An aspartate on a target helix, met by loops from both antibody chains, marked the site in this study. The target was a Lachnospiraceae protein containing the C-terminal domain of sporulation initiation factor Spo0A, and the binder was an antibody Fv. All structures and binding outcomes were predicted by computation, and none was measured.

Target sequence: MTLEEVLMEVHYLKSYKGYPCLVSCVKRVVEDETRLCEIRKRVYLPVAEEQGIKLQNLEKNLRTVRDVFQMRGGIKMLEKHLGGKHEFFIYPRELIEALADCITNE

Starting Fv: VH: QVQLVESGGGVAQPGRSLRLSCAASGFEFSDYRMHWVRQAPGKGLEWVAGIRTDGGRKYYTDSVKGRFTISRDNSRSTLYLDINSLRAEDTAVYYCARRSGSFFRYYFDLWGLGTLVTVSS VL: DIQVTQSPSSLSAFVGDRVTITCRASQGIDFRLNWYQQKPGRAPKLLISSGFRLARGVPSRFTASGSGTHFTLTISSLQPEDFATYYCQQSLFRGPSAFGGGTKVDIK

In silico complex, binder last:
Amino acid sequence: MTLEEVLMEVHYLKSYKGYPCLVSCVKRVVEDETRLCEIRKRVYLPVAEEQGIKLQNLEKNLRTVRDVFQMRGGIKMLEKHLGGKHEFFIYPRELIEALADCITNE
Amino acid sequence: QVQLVESGGGVAQPGRSLRLSCAASGFEFSDYRMHWVRQAPGKGLEWVAGIRTDGGRKYYTDSVKGRFTISRDNSRSTLYLDINSLRAEDTAVYYCARRSGSFFRYYFDLWGLGTLVTVSS
Amino acid sequence: DIQVTQSPSSLSAFVGDRVTITCRASQGIDFRLNWYQQKPGRAPKLLISSGFRLARGVPSRFTASGSGTHFTLTISSLQPEDFATYYCQQSLFRGPSAFGGGTKVDIK
């Protein structure tokens, strides 16, 4: 399943500020999962430069994505694919990590 | 009540194949990722393989890739490990383990008693 | 793959001693380290999950600390029932898990 399909399930629109931010972050984690270990340096900073925004604005956009995604039932949807039970995301990194797992092919 | 029971271990010659089974009871098997962990006699724990709830993604340690296949049958609440091209170094007790916790802060909270696989020439 | 190295491989201590076991990861793993206890002839048992949370029924004399690449398990006052082998485990949500080599704790 693609990231676009996952975001469609929770009605997260391409016109939202967080959409390109999230997509670029997830892509970089899919390419190399070890980037999660230094996510600000190896994911957020490069994406902020790519998007032409300050790091703090990228992080703000990602917090908004986290909130919208989970308000729209995204965690329950992910439980079907990933297993386990999860109450809520504390950090946007957690959403990015879960999405990268959900869309990675074998 | 809540338990995992492995079976299918035994003595086998190098190059042969075995199927290990793990029967789950007392919980909703289809809600949990499942794993195999092995322990050679007198040695430490080695993670072997893991599988998603729907069977859609499978993970293996490097030493078993291409030889081992993890699978599950959710309708029978059973986890499998197909071990092909057996080697002497595959001799171990094989545990099945249930992954619990959240997506990210997970752990193995339920283990079977293990089934012994002995590979002898 | 992220390797984890556990030290010491074995130790002996008296009842009441403070015991410390170290686990090091080849790369940063945040707080994604679990600790297990295994007694001879038995399956492993979870002691501490990531974020240093004691599993249900585990005595408070067990504590864990660390972050990044360096982690410790401490038994503040060793008891006779703590005779066991202890394993750390790193776990990434997506991929392979890895155990440390184990630390056998003997009571003198």

Numbering ran sequentially along each chain, without an antibody scheme. Binder residues are marked heavy or light, and all others belong to the target. Each variant was compared with the baseline, the best design up to that point.

## Variant 1: heavy 33 and 104

Heavy p.Arg33Asn with heavy p.Phe104Asn gave a poorer predicted binder. Heavy Arg33, in CDR-H1, had formed a salt bridge with target Asp101 and a hydrogen bond to the Leu82 backbone. Heavy Phe104, in CDR-H3, had rested against target His86, Phe89, Glu94, Glu97 and Ala98. The variant could not be placed reliably, and the two effects could not be separated.

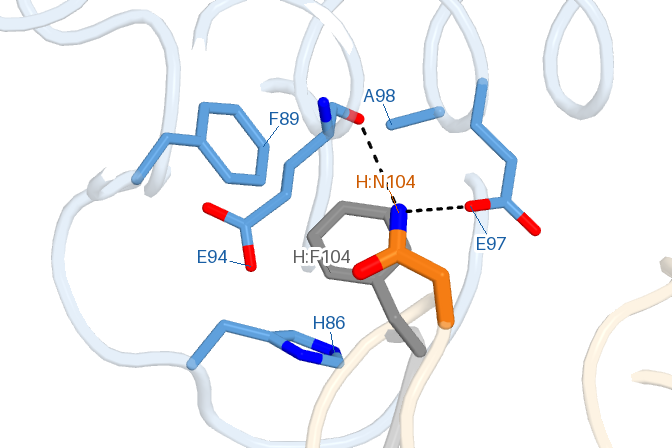
Heavy p.Phe104Asn beside target His86, Phe89 and Glu97, with the old side chain gray, the new one orange and target residues blue. In every panel, a dashed line is a polar contact in that particular model; some don't hold up in repeat predictions, and the text doesn't count them.

## Variant 2: heavy 52

Heavy p.Arg52Ser left the ranking about the same and was not kept. The CDR-H2 arginine had only grazed target His81, Leu82, Asp101 and Cys102, and serine made no lasting contact. The long side chain apparently contributed little in this baseline.

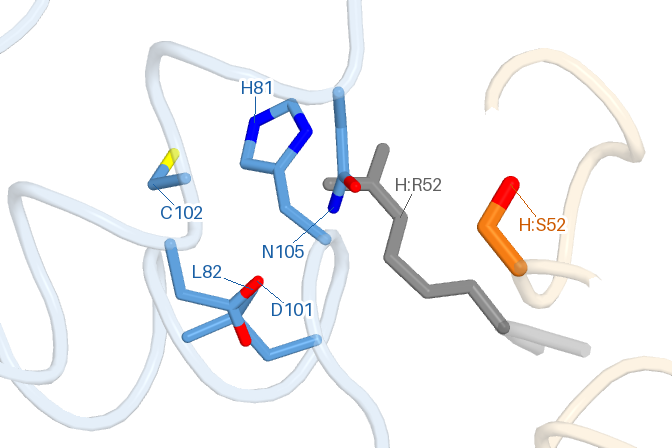
Heavy p.Arg52Ser near target His81, Leu82, Asp101 and Cys102.

## Variant 3: light 93

Light p.Phe93Trp ranked level with the baseline, which stood. In CDR-L3, phenylalanine had lain against target Glu97 and Asp101, and the larger indole also reached Glu33 and Ala100. Heavy Tyr59 lost its hydrogen bond to target Asp101, possibly offsetting the added packing.

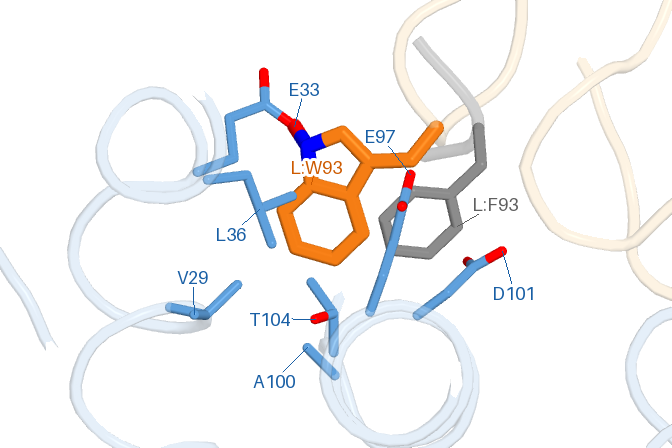
Light p.Phe93Trp with target Glu33, Glu97, Ala100 and Asp101.

## Variant 4: heavy 101

Heavy p.Gly101Leu made no appreciable difference to predicted binding and was set aside. The CDR-H3 glycine had brushed target Gly84 and Lys85, whereas leucine settled against Gly84, a loop residue with little surface to bury. The bond from heavy Tyr59 to target Asp101 was again lost.

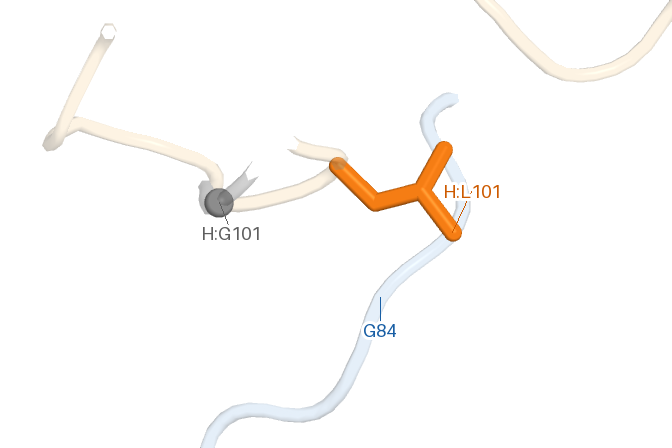
Heavy p.Gly101Leu beside target Gly84, with the old binder superposed on the new pose.

## Variant 5: light 94

Light p.Arg94Glu was predicted to destabilize the complex. This CDR-L3 arginine had formed a salt bridge with target Glu33, hydrogen-bonded to Thr104 and lain along Ala100 and Asp101. No dependable pose emerged with glutamate. Reversing the charge between two target carboxylates probably turned attraction into repulsion.

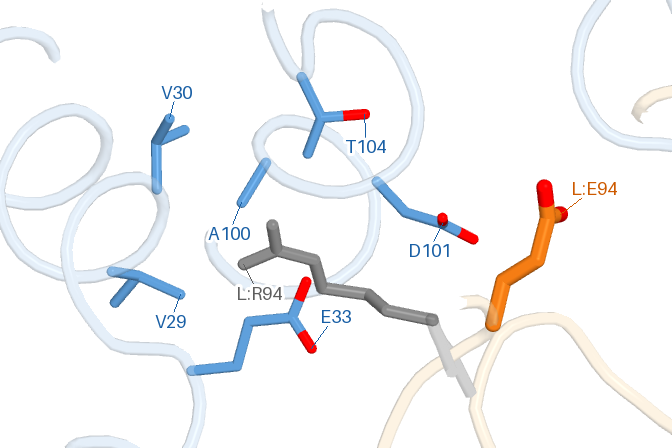
Light p.Arg94Glu among target Glu33, Ala100, Asp101 and Thr104.

## Variant 6: light 93

With light p.Phe93Asn, the design ranked lower. The ring that had covered target Glu97 and Asp101 was gone, and the new contacts were uncertain. Since tryptophan had been tolerated, the position seemed to need a broad nonpolar face, which can pack against the carbon atoms even of acidic residues.

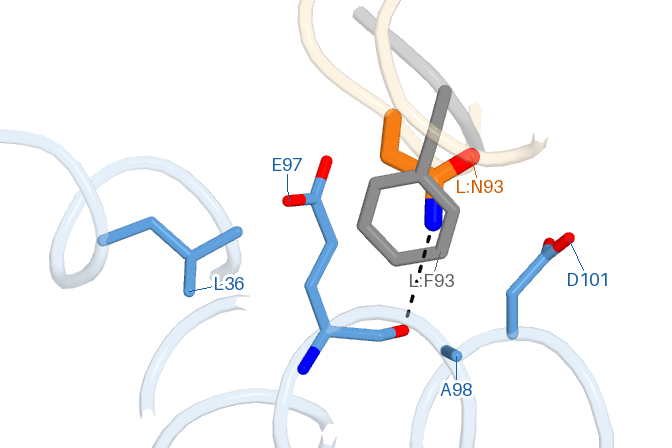
Light p.Phe93Asn facing target Leu36, Glu97, Ala98 and Asp101.

## Variant 7: heavy 58

Heavy p.Lys58His was a comparable predicted binder and was not adopted. The CDR-H2 lysine had no consistent partner, and histidine only skimmed target Glu106. Light Leu92 gained packing with target Glu33, as did light Arg94 with target Thr104, while heavy Tyr59 lost its bond to target Asp101. These changes may have balanced out.

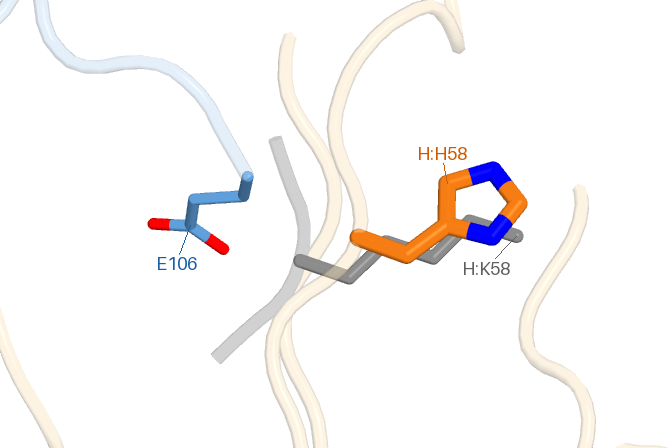
Heavy p.Lys58His near target Glu106.

## Variant 8: heavy 103 and light 32

Combining heavy p.Phe103Met with light p.Arg32Tyr lowered the ranking. Heavy Phe103 had occupied a largely hydrophobic patch formed by target Leu78, Glu79, Leu82, His86 and Phe89. Light Arg32 had paired with target Glu97, although it also lay near the like charge of Arg93. Losing the ring, the salt bridge or both could have been responsible, but the pose was too uncertain to interpret.

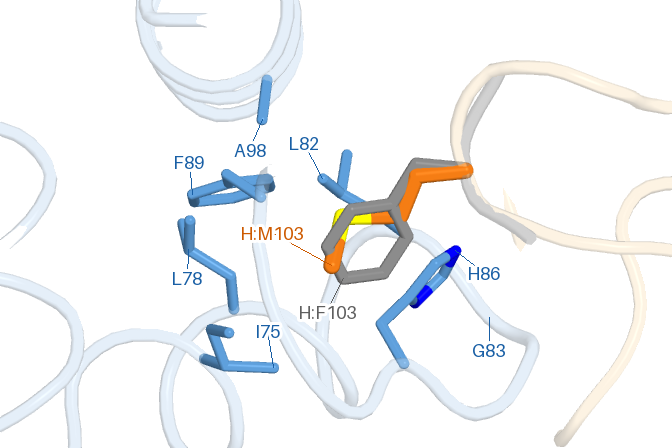
Heavy p.Phe103Met amid target Leu78, Leu82, His86 and Phe89.

## Variant 9: light 52 and 55

Light p.Phe52Ser with light p.Ala55Glu produced a better predicted binder, and both edits entered the baseline. Neither CDR-L2 position held a steady target contact before or after. Elsewhere, light Ile2, light Leu92 and light Phe93 gained packing against target Thr34, Glu33 and Val29, respectively, and heavy Tyr59 lost its bond to target Asp101. The effect was presumably indirect; the contacts did not reveal its cause or which edit mattered.

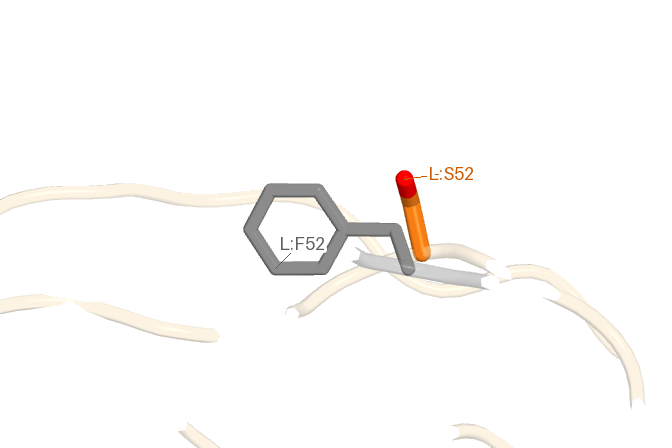
Light p.Phe52Ser, with the old binder superposed on the new pose and no target residue near enough to draw.

## Variant 10: light 92

Light p.Leu92Tyr ranked below the new baseline. Leucine had leaned on target Glu33, whereas tyrosine met Cys37, and the Fv shifted. New contacts included hydrogen bonds from heavy Arg52 and heavy Thr53 to the target backbone. However, heavy Arg52 lost a salt bridge it had by then acquired with target Asp101, heavy Asp31 lost its backbone bond to target Gly84, and light Ile2 left target Thr34. The bulkier ring may have forced a less favorable seating.

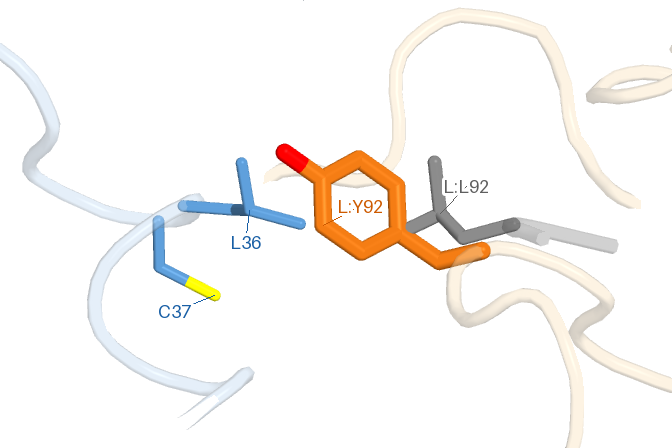
Light p.Leu92Tyr beside target Leu36 and Cys37, with the old binder superposed on the new pose.

## Variant 11: heavy 104

On its own, heavy p.Phe104Asn yielded a far poorer predicted binder. Phenylalanine had spanned target His86 and Phe89 in a loop and Glu94 and Glu97 on a helix; with asparagine, no reliable arrangement was found. Isolating the edit suggested that the ring was an anchor that a small polar amide could not replace.

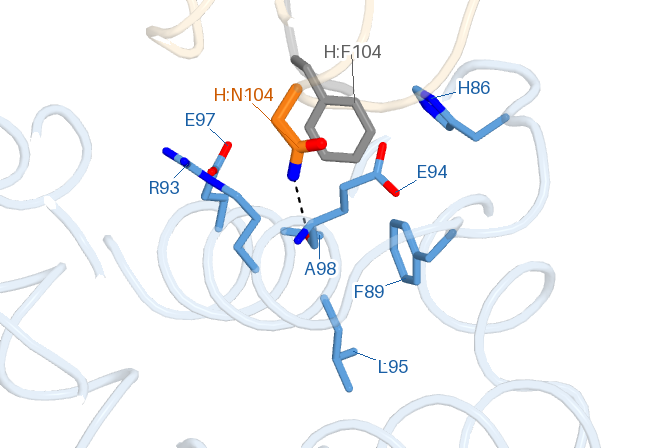
Heavy p.Phe104Asn with target His86, Phe89, Glu94 and Glu97.

## Variant 12: heavy 104

Heavy p.Phe104Trp was predicted to destabilize the complex. Tryptophan preserved the packing against target His86, Glu94 and Glu97 but lost that against Phe89. Aromatic character alone therefore seemed insufficient, and the smaller phenyl ring probably fitted the surface better.

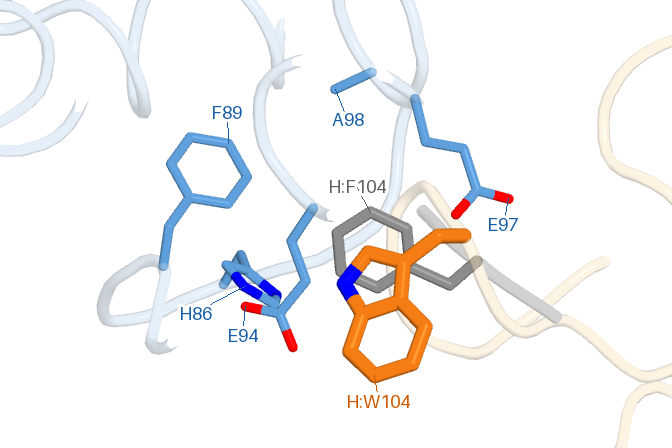
Heavy p.Phe104Trp beside target His86, Phe89, Glu94 and Glu97.

## Variant 13: heavy 53

Heavy p.Thr53Ile was predicted to stabilize the complex and was carried forward. The CDR-H2 threonine had made only glancing contact with target Lys80 through Gly83, while isoleucine packed against His81, Leu82 and Gly83. Heavy Arg57 also gained a hydrogen bond to the backbone of target Cys102. A larger, nonpolar side chain with the same β-branching plausibly filled loose space at this helix end.

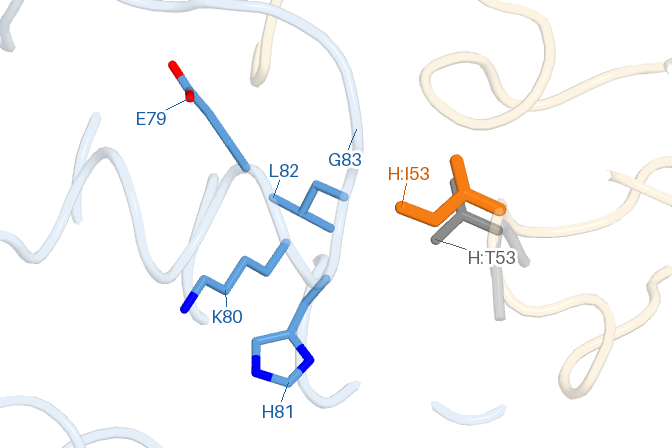
Heavy p.Thr53Ile alongside target Lys80, His81, Leu82 and Gly83.

## Variant 14: heavy 104

The ranking fell with heavy p.Phe104Gly. Of the ring's contacts with target His86, Phe89, Glu94 and Glu97, only a faint touch on Glu97 survived. Heavy Arg99 lost a salt bridge with target Asp101, and heavy Ile53 lost packing with target His81. Heavy Phe103 traded target Glu79 for Glu94, and heavy Arg57 reached target Asn105, but these adjustments apparently could not make up for the missing ring.

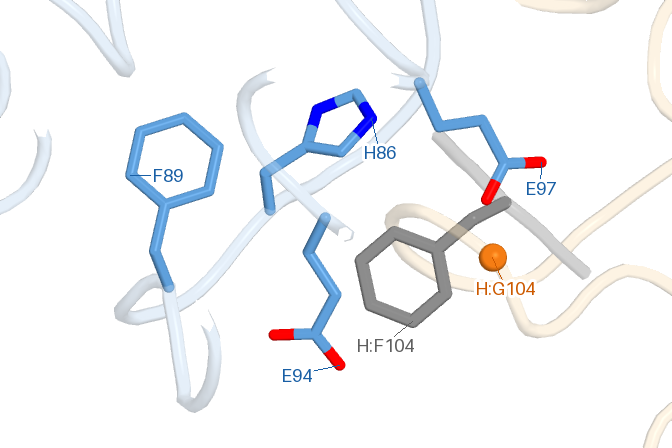
Heavy p.Phe104Gly opposite target His86, Phe89, Glu94 and Glu97.

## Variant 15: heavy 104 and light 92

Together, heavy p.Phe104Gly and light p.Leu92Tyr made a poorer predicted binder. Glycine again gave up the ring's packing, while tyrosine kept contact with target Glu33 and added Cys37. The Fv moved, and heavy Arg99 and heavy Ser102 found hydrogen bonds to the target backbone. Meanwhile, heavy Arg33 and heavy Ile53 stopped packing against target Leu82, and heavy Arg57 lost its bond to target Cys102. Each edit had also ranked lower alone.

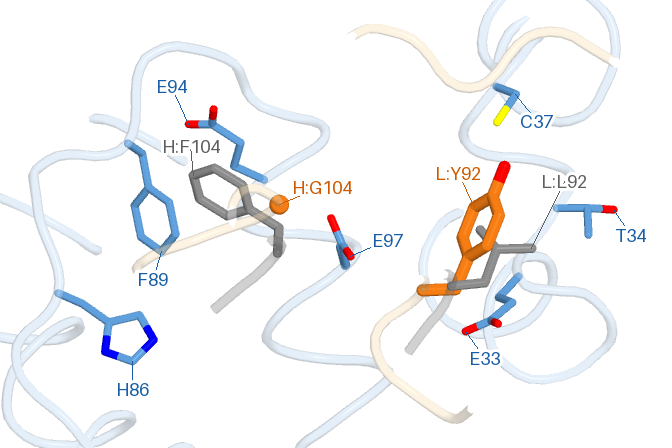
Light p.Leu92Tyr and heavy p.Phe104Gly with target Glu33, Cys37, His86, Phe89 and Glu97.

## Variant 16: light 30

Light p.Asp30Gly ranked higher and became the baseline. This CDR-L1 aspartate had formed a salt bridge with target Arg93 in the starting design, but by now lay against Cys37, which glycine scarcely reached. Heavy Phe104 regained packing with target Ala98, and heavy Tyr106 gained a hydrogen bond to target Glu97. Removing a carboxylate that no longer had a charged partner, or loosening the loop, may have let CDR-H3 settle more closely.

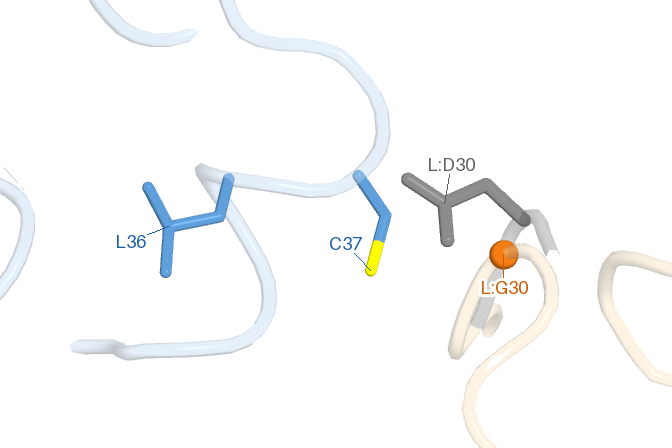
Light p.Asp30Gly next to target Leu36 and Cys37.

## Variant 17: heavy 59 and 106

Heavy p.Tyr59Phe with heavy p.Tyr106Trp ranked far lower. Heavy Tyr59 had hydrogen-bonded to the backbone of target Thr104 and Asn105 and packed against Asn105 and Glu106, while heavy Tyr106 had bonded to target Glu97. Neither replacement maintained a contact. Heavy Arg57 also lost its bond to target Cys102, and heavy Phe104 its packing with target Ala98. Both edits removed a hydroxyl, a likely source of the penalty, although their shares were unresolved.

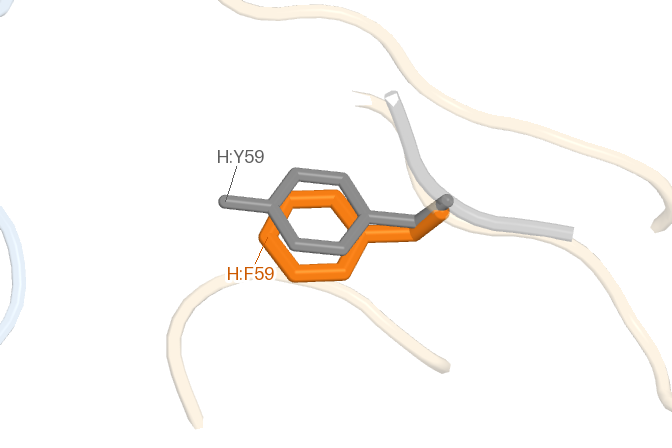
Heavy p.Tyr59Phe, with the old binder superposed on the new pose and no target residue near enough to draw.

## The final design and the target's preferences

Variant 16 was the best overall. It carried heavy p.Thr53Ile, light p.Asp30Gly, light p.Phe52Ser and light p.Ala55Glu, and was a far better predicted binder than the starting Fv, with a confidently modelled interface.

Final Fv: VH: QVQLVESGGGVAQPGRSLRLSCAASGFEFSDYRMHWVRQAPGKGLEWVAGIRIDGGRKYYTDSVKGRFTISRDNSRSTLYLDINSLRAEDTAVYYCARRSGSFFRYYFDLWGLGTLVTVSS VL: DIQVTQSPSSLSAFVGDRVTITCRASQGIGFRLNWYQQKPGRAPKLLISSGSRLERGVPSRFTASGSGTHFTLTISSLQPEDFATYYCQQSLFRGPSAFGGGTKVDIK

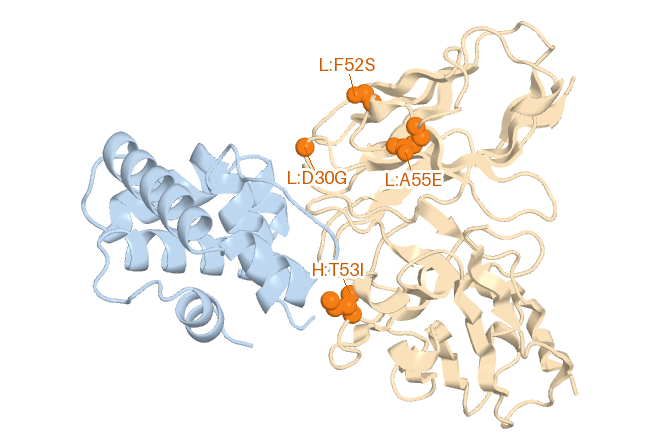
The whole final complex, with the target pale blue, the binder pale orange and side chains that differ from the start as orange spheres.

The predictions favored an aromatic core in CDR-H3, with heavy Phe103 against target Leu78, Leu82 and Phe89, and heavy Phe104 spanning target His86, Phe89 and the neighboring helix. At heavy 104, phenylalanine outranked asparagine, glycine and tryptophan. Around this core, they favored isoleucine over threonine at heavy 53, an aromatic ring at light 93 and leucine over tyrosine at light 92.

The acidic residues of the site were matched by positive charges and hydrogen-bond donors. Target Asp101 paired with heavy Arg33, heavy Arg52 and heavy Arg99, although heavy Arg52 had been dispensable in the starting design. Target Glu97 engaged light Arg32 and heavy Tyr106, and target Glu33 paired with light Arg94. Heavy Arg57 and heavy Tyr59 bonded to the target's C-terminal backbone.

At the periphery, the predictions preferred glycine to aspartate at light 30, and favored light Ser52 and light Glu55 as a pair. They disfavored an acid at light 94, small polar replacements for the rings at heavy 104 and light 93, and the joint replacement of the hydrogen-bonding tyrosines at heavy 59 and 106.